# Editing a minibinder against an archaeal phosphoglycolate phosphatase

The target was an archaeal phosphoglycolate phosphatase, or possibly one domain of it.

Target sequence: MDVGKMRKTIISPSIEVVAFDVYGVILATTDEKAPRKGIIRLLDEGTWEGLTFCTCSDALTEDVLSGLNKADINPRYFDNFFKMPRKGANFNKQPKDFLPILKYYNLLKEPNKLLVIGDRKERDINPALKLGCQAIHVPMYYKRSSNIDINNYVKFLQK

Starting binder, 94 residues: MSYEKFGNILIVSLEEYEKLSGKKVKFVAVYLIPGAKEKAVFVLDEKGDAYVVIVPAEELKELLEELKKAGNVGVRYAEPRERLRKKLEKILSQ

The predicted pose of the binder on its target:
């Protein structure tokens, strides 16, 4: 098995807002709801850089807040918590609608200033790219034993 | 100076920040922004609350020493991203 270095994606300097999926990105998808390695460091570095964070979860906002608190992640890292509808038979393969996020942050004319970080190509990444947003695909975080540091994929510091 | 928000950062005067003092800090940085009279100091406390403290230049050393004691942390110097830099330049040009 080749365990070569994974390359971080250094974000574009144009990015001003980052929207995170929660389960599979920030928190494990299993019952543990464990925090992903490196998430606090990533949030601290992004805050220092002046980025604005929000969430775009399929889960109810109260479940997201409960999960963040259980994982010792201060919800104040996030400016807002957007709920993504679970409509349709295969909602996991249905695109998320990021227009409400763009509207909220007055980015409809500058969608490239929104970065979406998600673990599902069809639901998170492709719809962001179709709107002109930027997107980073990270591997899904299942459970504590498969916890891979998010900083292996994303870097907010601009050096 | 009153509170201003920049995303999850509260931009505060030194006087306003002192009302919030007593929390442990985990990260301190001085933003490198040209300005003779005031400096901008980023402070992140142990609970994840973030501030930028606008401090008179002559009071910077004392503030940094207090923050180092509050968190046993080193101080970094950095240039902020363009949006935040422009916001701070506007504030510091008053």
């Amino acid at each position: 098995m080749d365990v070569g270095k994974m390359r971080k994606t250094i974000i574009s300097p144009s990015i001003e807002v980052v929207a995170f999926d929660v389960y599979g990105v920030i928190l494990a998808t299993t019952d543990e709801k464990a925090p992903r390695k490196g998430i606090i460091r990533l949030l601290d570095e992004g805050t220092w850089e002046g980025l604005t964070f929000c969430t775009c979860s399929d889960a109810l906002t109260e479940d997201v807040l409960s999960g963040l608190n259980k994982a010792d992640i201060n919800p104040r890292y996030f400016d807002n918590f957007f709920k993504m509808p679970r409509k349709g038979a295969n909602f996991n393969k249905q695109p998320k609608d990021f227009l409400p996020i763009l509207k909220y942050y007055n980015l409809l004319k500058e969608p490239n200033k929104l970065l979406v970080i998600g673990d599902r190509k069809e639901r998170d990444i492709n719809p962001a790219l179709k709107l002109g947003c930027q997107a980073i695909h990270v591997p899904m975080y299942y459970k504590r034993s498969s916890n891979i540091d998010i900083n292996n994929y994303v870097k907010f510091l601009q050096k | 100076m009153s509170y201003e928000k920049f995303g999850n950062i509260l931009i505060v005067s030194l006087e306003e920040y002192e009302k919030l003092s007593g929390k442990k800090v985990k990260f301190v940085a001085v933003y490198l922004i040209p300005g003779a009279k005031e400096k901008a100091v980023f402070v992140l406390d142990e609970k994840g609350d973030a501030y930028v403290v606008i401090v008179p230049a002559e009071e910077l050393k004392e503030l940094l020493e207090e923050l180092k004691k509050a968190g046993n942390v080193g101080v970094r110097y950095a240039e902020p991203r363009e949006r935040l830099r422009k916001k701070l330049e506007k504030i510091l040009s008053q």

The site spanned the target's helical residues D44, T47, W48, E49, R76 and Y77, the neighbouring loop residues G50, L51, N74 and D79, and the stretch from I11 to V17. All structures and binding changes were computed, and none was measured in the lab. Each mutant was made from the baseline, the best design up to that point. Edited positions always belong to the binder.

## A50L

The A50L mutant was predicted to associate far less readily than the baseline. Binder A50, on strand 5, had only grazed target T47, and with leucine there the complex could not be modelled reliably. The larger side chain may not have fitted.

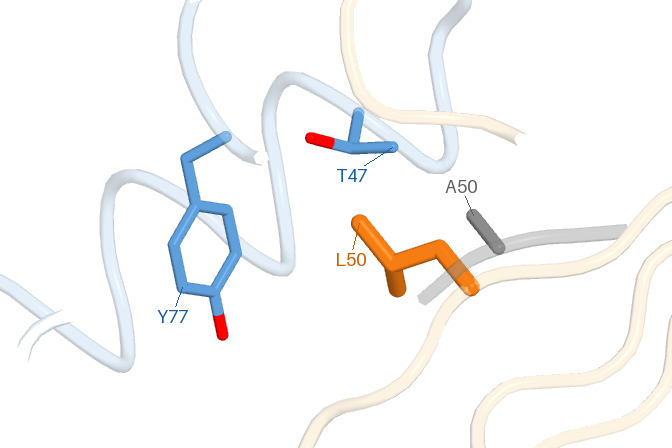
A50L near target T47 and Y77, with the old side chain gray, the new one orange and target residues blue. Here and below, any dashes link polar atoms that lie close in one sampled model; the text follows the consensus of the predictions, so the two can differ.

## F27L/R81E

Swapping in F27L/R81E gave a much weaker predicted binder, with no dependable placement. F27, on strand 3, had rested against target W48. Loop residue R81 had hydrogen-bonded to the backbone of target S12, P13 and I15 and lain against E49. Glutamate cannot donate those bonds and might repel E49, though the smaller leucine could also have contributed.

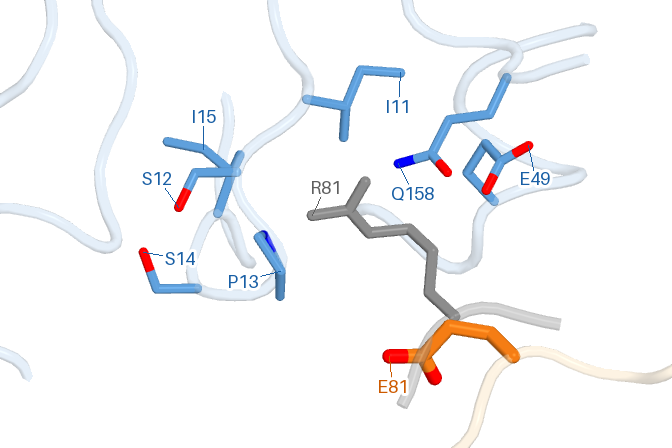
R81E beside target S12, P13, I15 and E49.

## N8M/F42K

For predicted binding, N8M/F42K was very harmful. Loop residue N8 had hydrogen-bonded to target T47, while F42 on strand 4 had covered T47 and W48. The mutant found no convincing pose. Removing the amide or putting a charge against the tryptophan could each explain that.

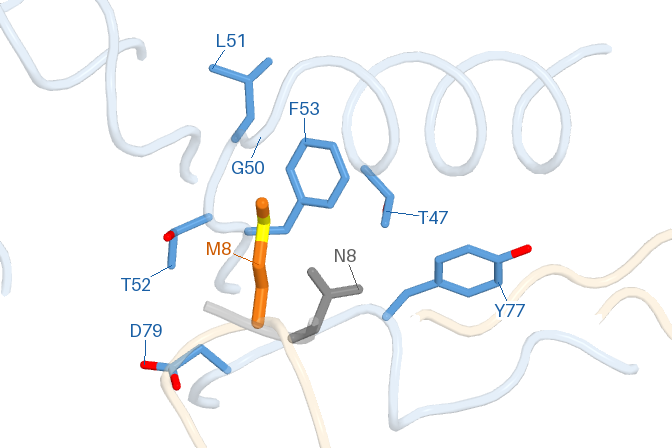
N8M near target T47, L51 and Y77.

## E38G/F42I

The E38G/F42I mutant was predicted to associate more readily than the baseline and replaced it. Loop position 38 had no stable target contact before or after. I42 stayed against target W48 but gave up T47. Elsewhere, binder R83 gained a backbone hydrogen bond to target E16, and binder A78 left W48. Isoleucine suits a strand and kept the patch nonpolar, but neither edit could be credited alone.

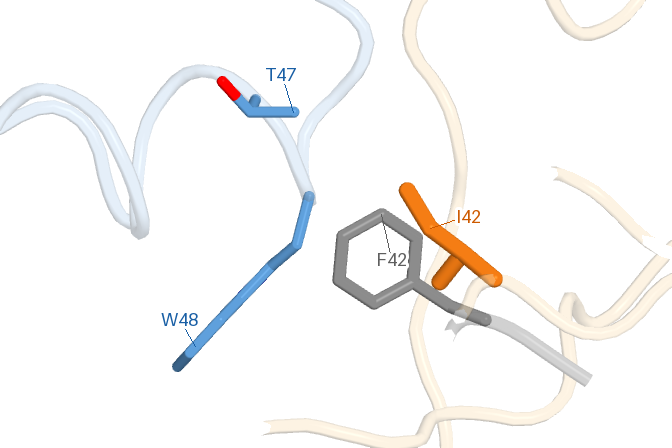
F42I beside target T47 and W48.

## Y31W

With Y31W, the binder ended up far weaker in the prediction. Y31, on strand 3, had hydrogen-bonded to the backbone of target W48, whereas tryptophan only brushed that residue. This single edit suggested that the tyrosine hydroxyl mattered, and that a larger ring could not stand in for it.

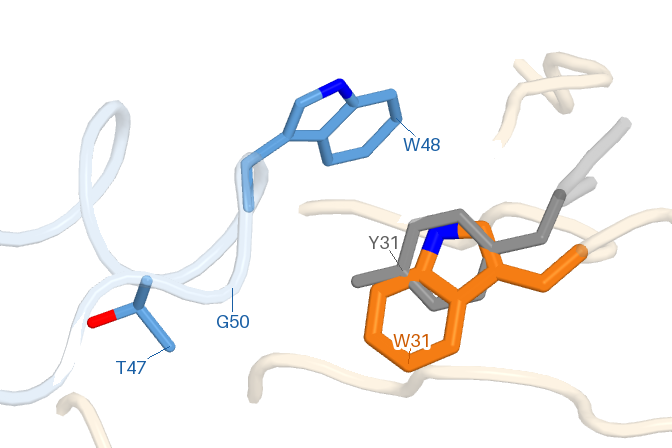
Y31W near target T47, W48 and G50.

## K26Y/R83Q

K26Y/R83Q was highly detrimental to modelled binding and left the pose uncertain. K26, on strand 3, had formed a salt bridge with target D44 and a hydrogen bond with Y77. R83, in helix 3, had lain against target E16. Both edits removed a positive charge beside an acidic residue, a plausible cause of the loss.

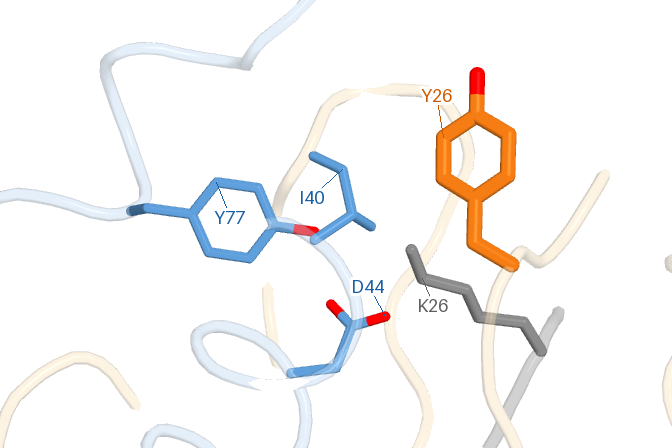
K26Y near target I40, D44 and Y77.

## G7K/G48Y

The G7K/G48Y mutant was expected to associate much less readily than the baseline, and it could not be placed with confidence. Binder G7, in a loop, had sat lightly against target T52 and D79, and binder G48, on strand 5, against N74 and Y77. Large side chains may have crowded the interface or disfavoured backbone shapes that glycine allowed.

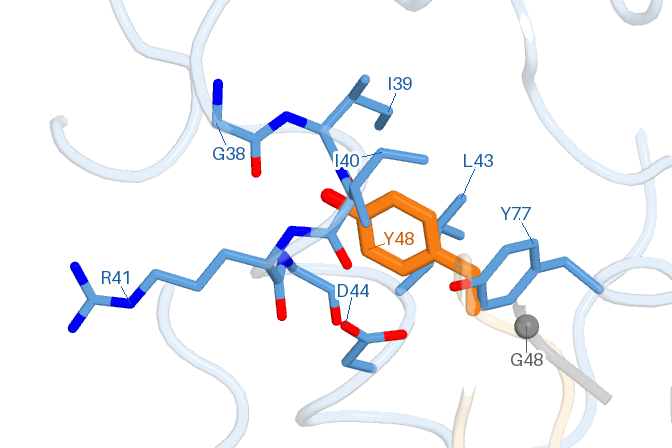
G48Y laid onto the earlier design's pose, near target I40, D44 and Y77.

## L44I/R83T

Introducing L44I/R83T produced a far weaker predicted binder. On strand 4, binder position 44 traded contact with target D44 for T47. T83 still touched target E16 but lost the backbone hydrogen bond. Binder E82 also lost its backbone bond to E16 and a salt bridge to target K113. Loosening around helix 3 may have mattered, although L44I was not tested separately.

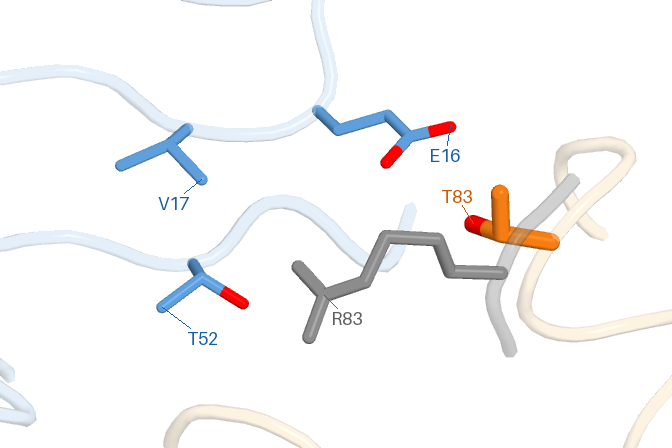
R83T beside target E16, V17 and T52.

## S21R/L44M

For predicted binding, S21R/L44M was beneficial, and this mutant became the baseline. Loop position 21 made no lasting target contact as either residue. Binder L44 had touched target D44, and the flexible methionine reached T47 as well. That broader fit could explain the gain, but an indirect effect of S21R remained possible.

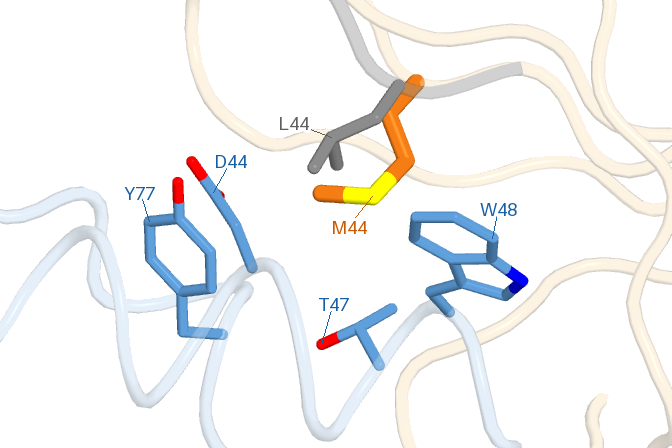
L44M near target D44, T47, W48 and Y77.

## M44Q

The M44Q mutant was computed to associate more readily than the baseline and was carried forward. Where methionine had simply lain against target D44 and T47, glutamine hydrogen-bonded to D44 and W48. The side chains are similar in length, so the gain probably came from the amide, which can both donate and accept hydrogen bonds.

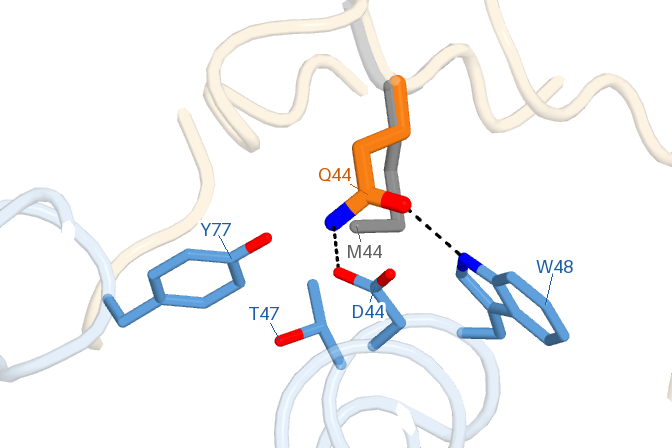
M44Q near target D44, T47, W48 and Y77.

## K5N/A50T

Swapping in K5N/A50T left a much weaker binder in the model. K5, on strand 1, had formed a salt bridge with target D79, and asparagine kept no stable contact. Binder T50 pressed more closely on target T47, while binder N8 lost its hydrogen bond to that threonine. The closer contact apparently did not offset the lost polar interactions.

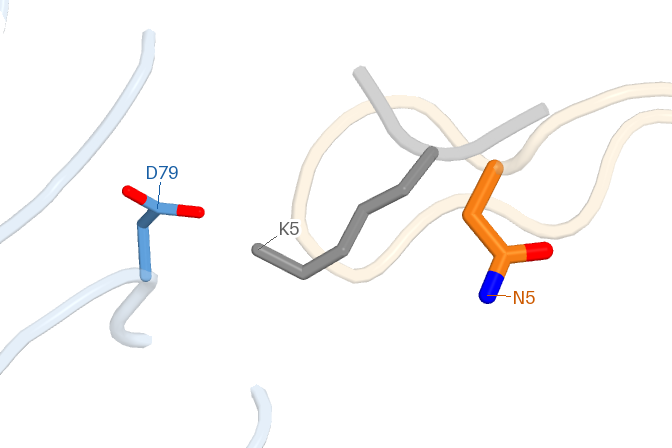
K5N near target D79.

## Q44A

Q44A was very harmful to predicted binding. Alanine lost glutamine's hydrogen bonds to target D44 and W48 and made no lasting contact of its own. Binder K26 and F27 settled against D44, and binder A29 against W48, but N8 lost its bond to target T47. This single edit supported a direct role for the glutamine side chain.

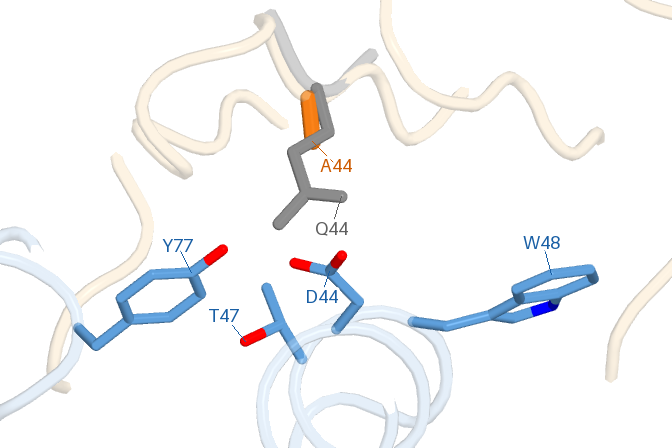
Q44A near target D44, T47, W48 and Y77.

## F6E/D49Q

The F6E/D49Q mutant was predicted to associate less readily than the baseline. F6, on strand 1, had skimmed target G50 and T52, and glutamate skimmed only T52. Binder D49, on strand 5, had formed a salt bridge with target R76 and a hydrogen bond with N74. Glutamine kept just a hydrogen bond to R76, which may have cushioned the loss of charge. Binder N8 exchanged its bond to target T47 for one to the R76 backbone.

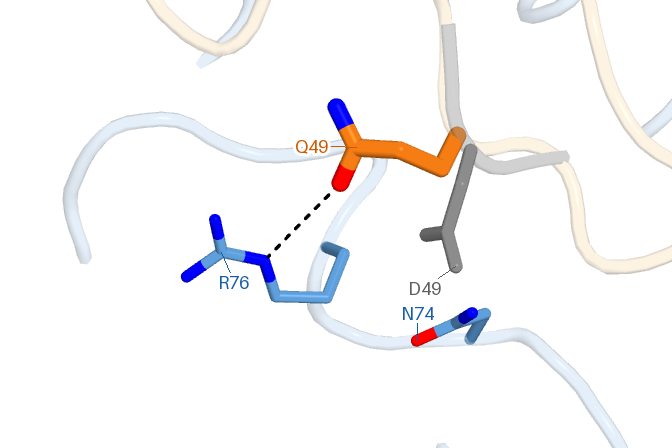
D49Q beside target N74 and R76.

## F6D/R81T

With F6D/R81T in place, the binder was predicted to be far weaker. Position 6 again retained only a faint contact with target T52. R81 had bonded to the backbone of target S12 and I15 and formed a salt bridge with E49, whereas threonine merely grazed E49 and G50. Binder Y31 also lost its bond to target W48. Losing arginine's reach and charge seemed the likelier cause, though F6D was not isolated.

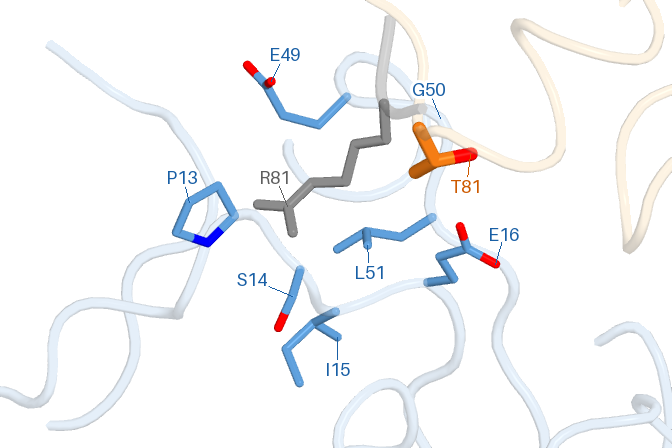
R81T near target P13, I15, E49 and G50.

## E79Y/P80K

For modelled binding, E79Y/P80K was strongly detrimental. Both loop residues had lightly touched target E49. Binder Y79 now lay against target W48, K80 had no stable contact, and the whole binder shifted. New contacts appeared at binder F6 and N8, but hydrogen bonds were lost from K26 to target Y77, Y31 to target W48 and R81 to target S12. Removing the proline may have reshaped the loop, or the tyrosine may have displaced the binder.

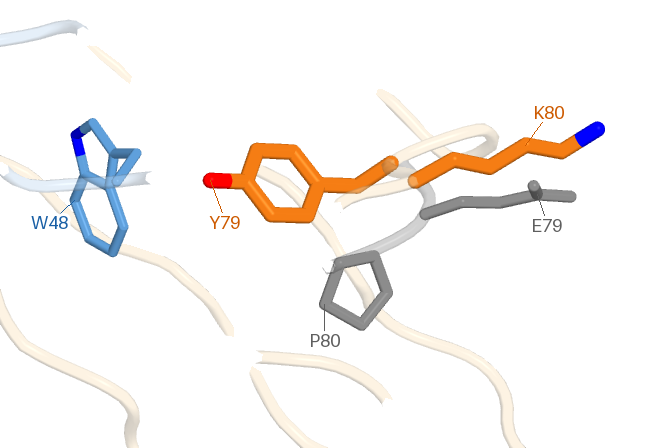
E79Y/P80K near target W48, with the old binder laid onto the new pose.

## K5A/F6L

The K5A/F6L mutant was predicted to associate far less readily than the baseline. Leucine preserved F6's light contact with target G50 and T52, but alanine lost the salt bridge to target D79. Binder N8 again let go of target T47. Both changes had also accompanied K5N/A50T, suggesting that the lysine helped hold this edge in place.

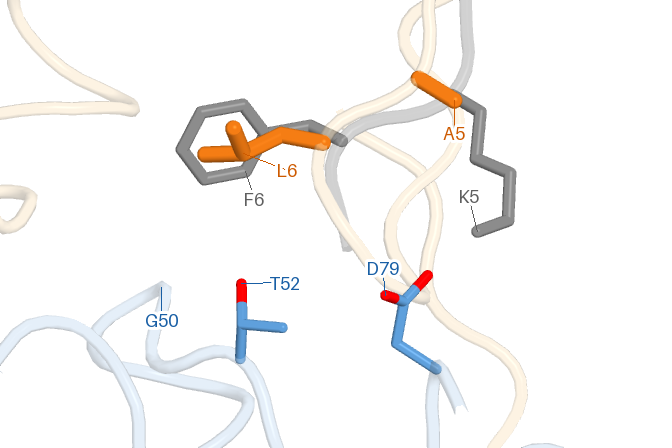
K5A/F6L near target G50, T52 and D79.

## N8D/Y31E

Swapping in N8D/Y31E gave a much weaker predicted binder with no trustworthy pose. N8 had hydrogen-bonded to target T47 and the Y77 backbone, and Y31 to the backbone of target W48. Both edits replaced hydrogen-bond donors with carboxylates, which probably suited neither the backbone carbonyls nor the nearby acidic residues.

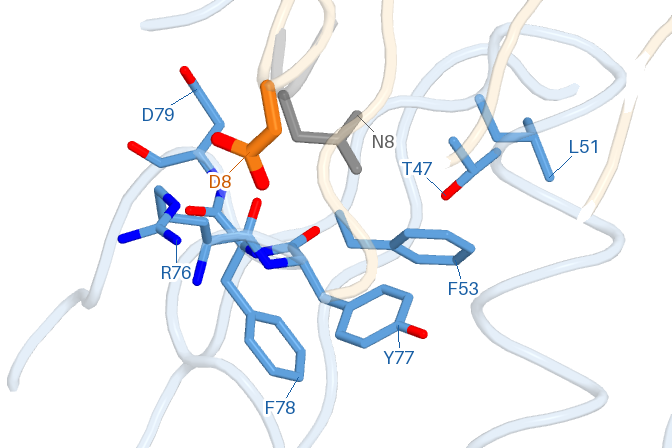
N8D laid onto the earlier design's pose, near target T47, Y77 and D79.

## K26Y/Q44K

For predicted binding, K26Y/Q44K was very harmful, and no reliable complex emerged. The edits removed K26's links to target D44 and Y77, along with Q44's hydrogen bonds to target D44 and W48. A lysine at binder position 44 evidently could not make up for these losses. Both mutants containing K26Y had fared poorly, though each carried another edit.

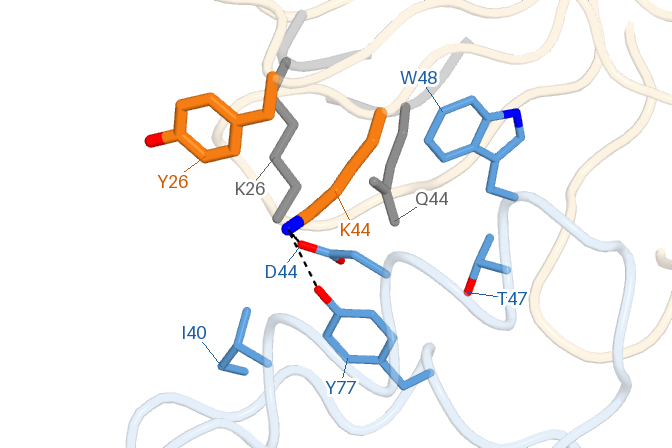
K26Y/Q44K near target I40, D44, W48 and Y77.

## The resulting design

The best design was the M44Q mutant, which differed from the start by S21R/E38G/F42I/L44Q. It was predicted to bind far better than the starting binder, and its interface was modelled with confidence.

Final sequence: MSYEKFGNILIVSLEEYEKLRGKKVKFVAVYLIPGAKGKAVIVQDEKGDAYVVIVPAEELKELLEELKKAGNVGVRYAEPRERLRKKLEKILSQ

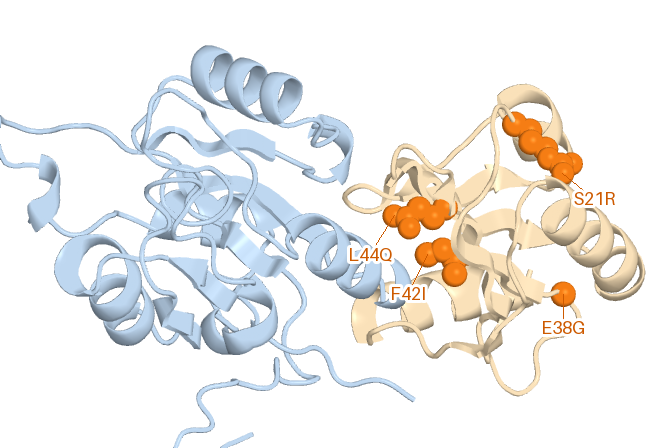
The final complex, with the target pale blue, the binder pale orange and side chains that differ from the start as orange spheres.

## What this target wanted from a binder

The predictions favoured nonpolar contact with target W48, supplied by binder F27 and I42, surrounded by well-placed hydrogen bonds. Single edits gave the clearest evidence: glutamine at binder position 44, bonding to target D44 and W48, and tyrosine at 31, bonding to the W48 backbone. Alanine was also preferred to leucine or threonine at binder position 50, though only leucine was tested alone.

Paired edits gave less certain support for matching charges around this centre. The favoured design set binder K5 against target D79, K26 against target D44, D49 against target R76, R81 against target E49 and R83 against target E16. R81 also bonded to the target backbone at S12 and I15, while the amide of binder N8 linked target T47 and Y77.

The models argued against removing those charges, replacing hydrogen-bond donors with acids, putting lysine at binder position 42, enlarging binder G7 and G48 together, or altering the E79 and P80 pair. Added contacts did not rescue predicted binding when the established polar interactions were lost.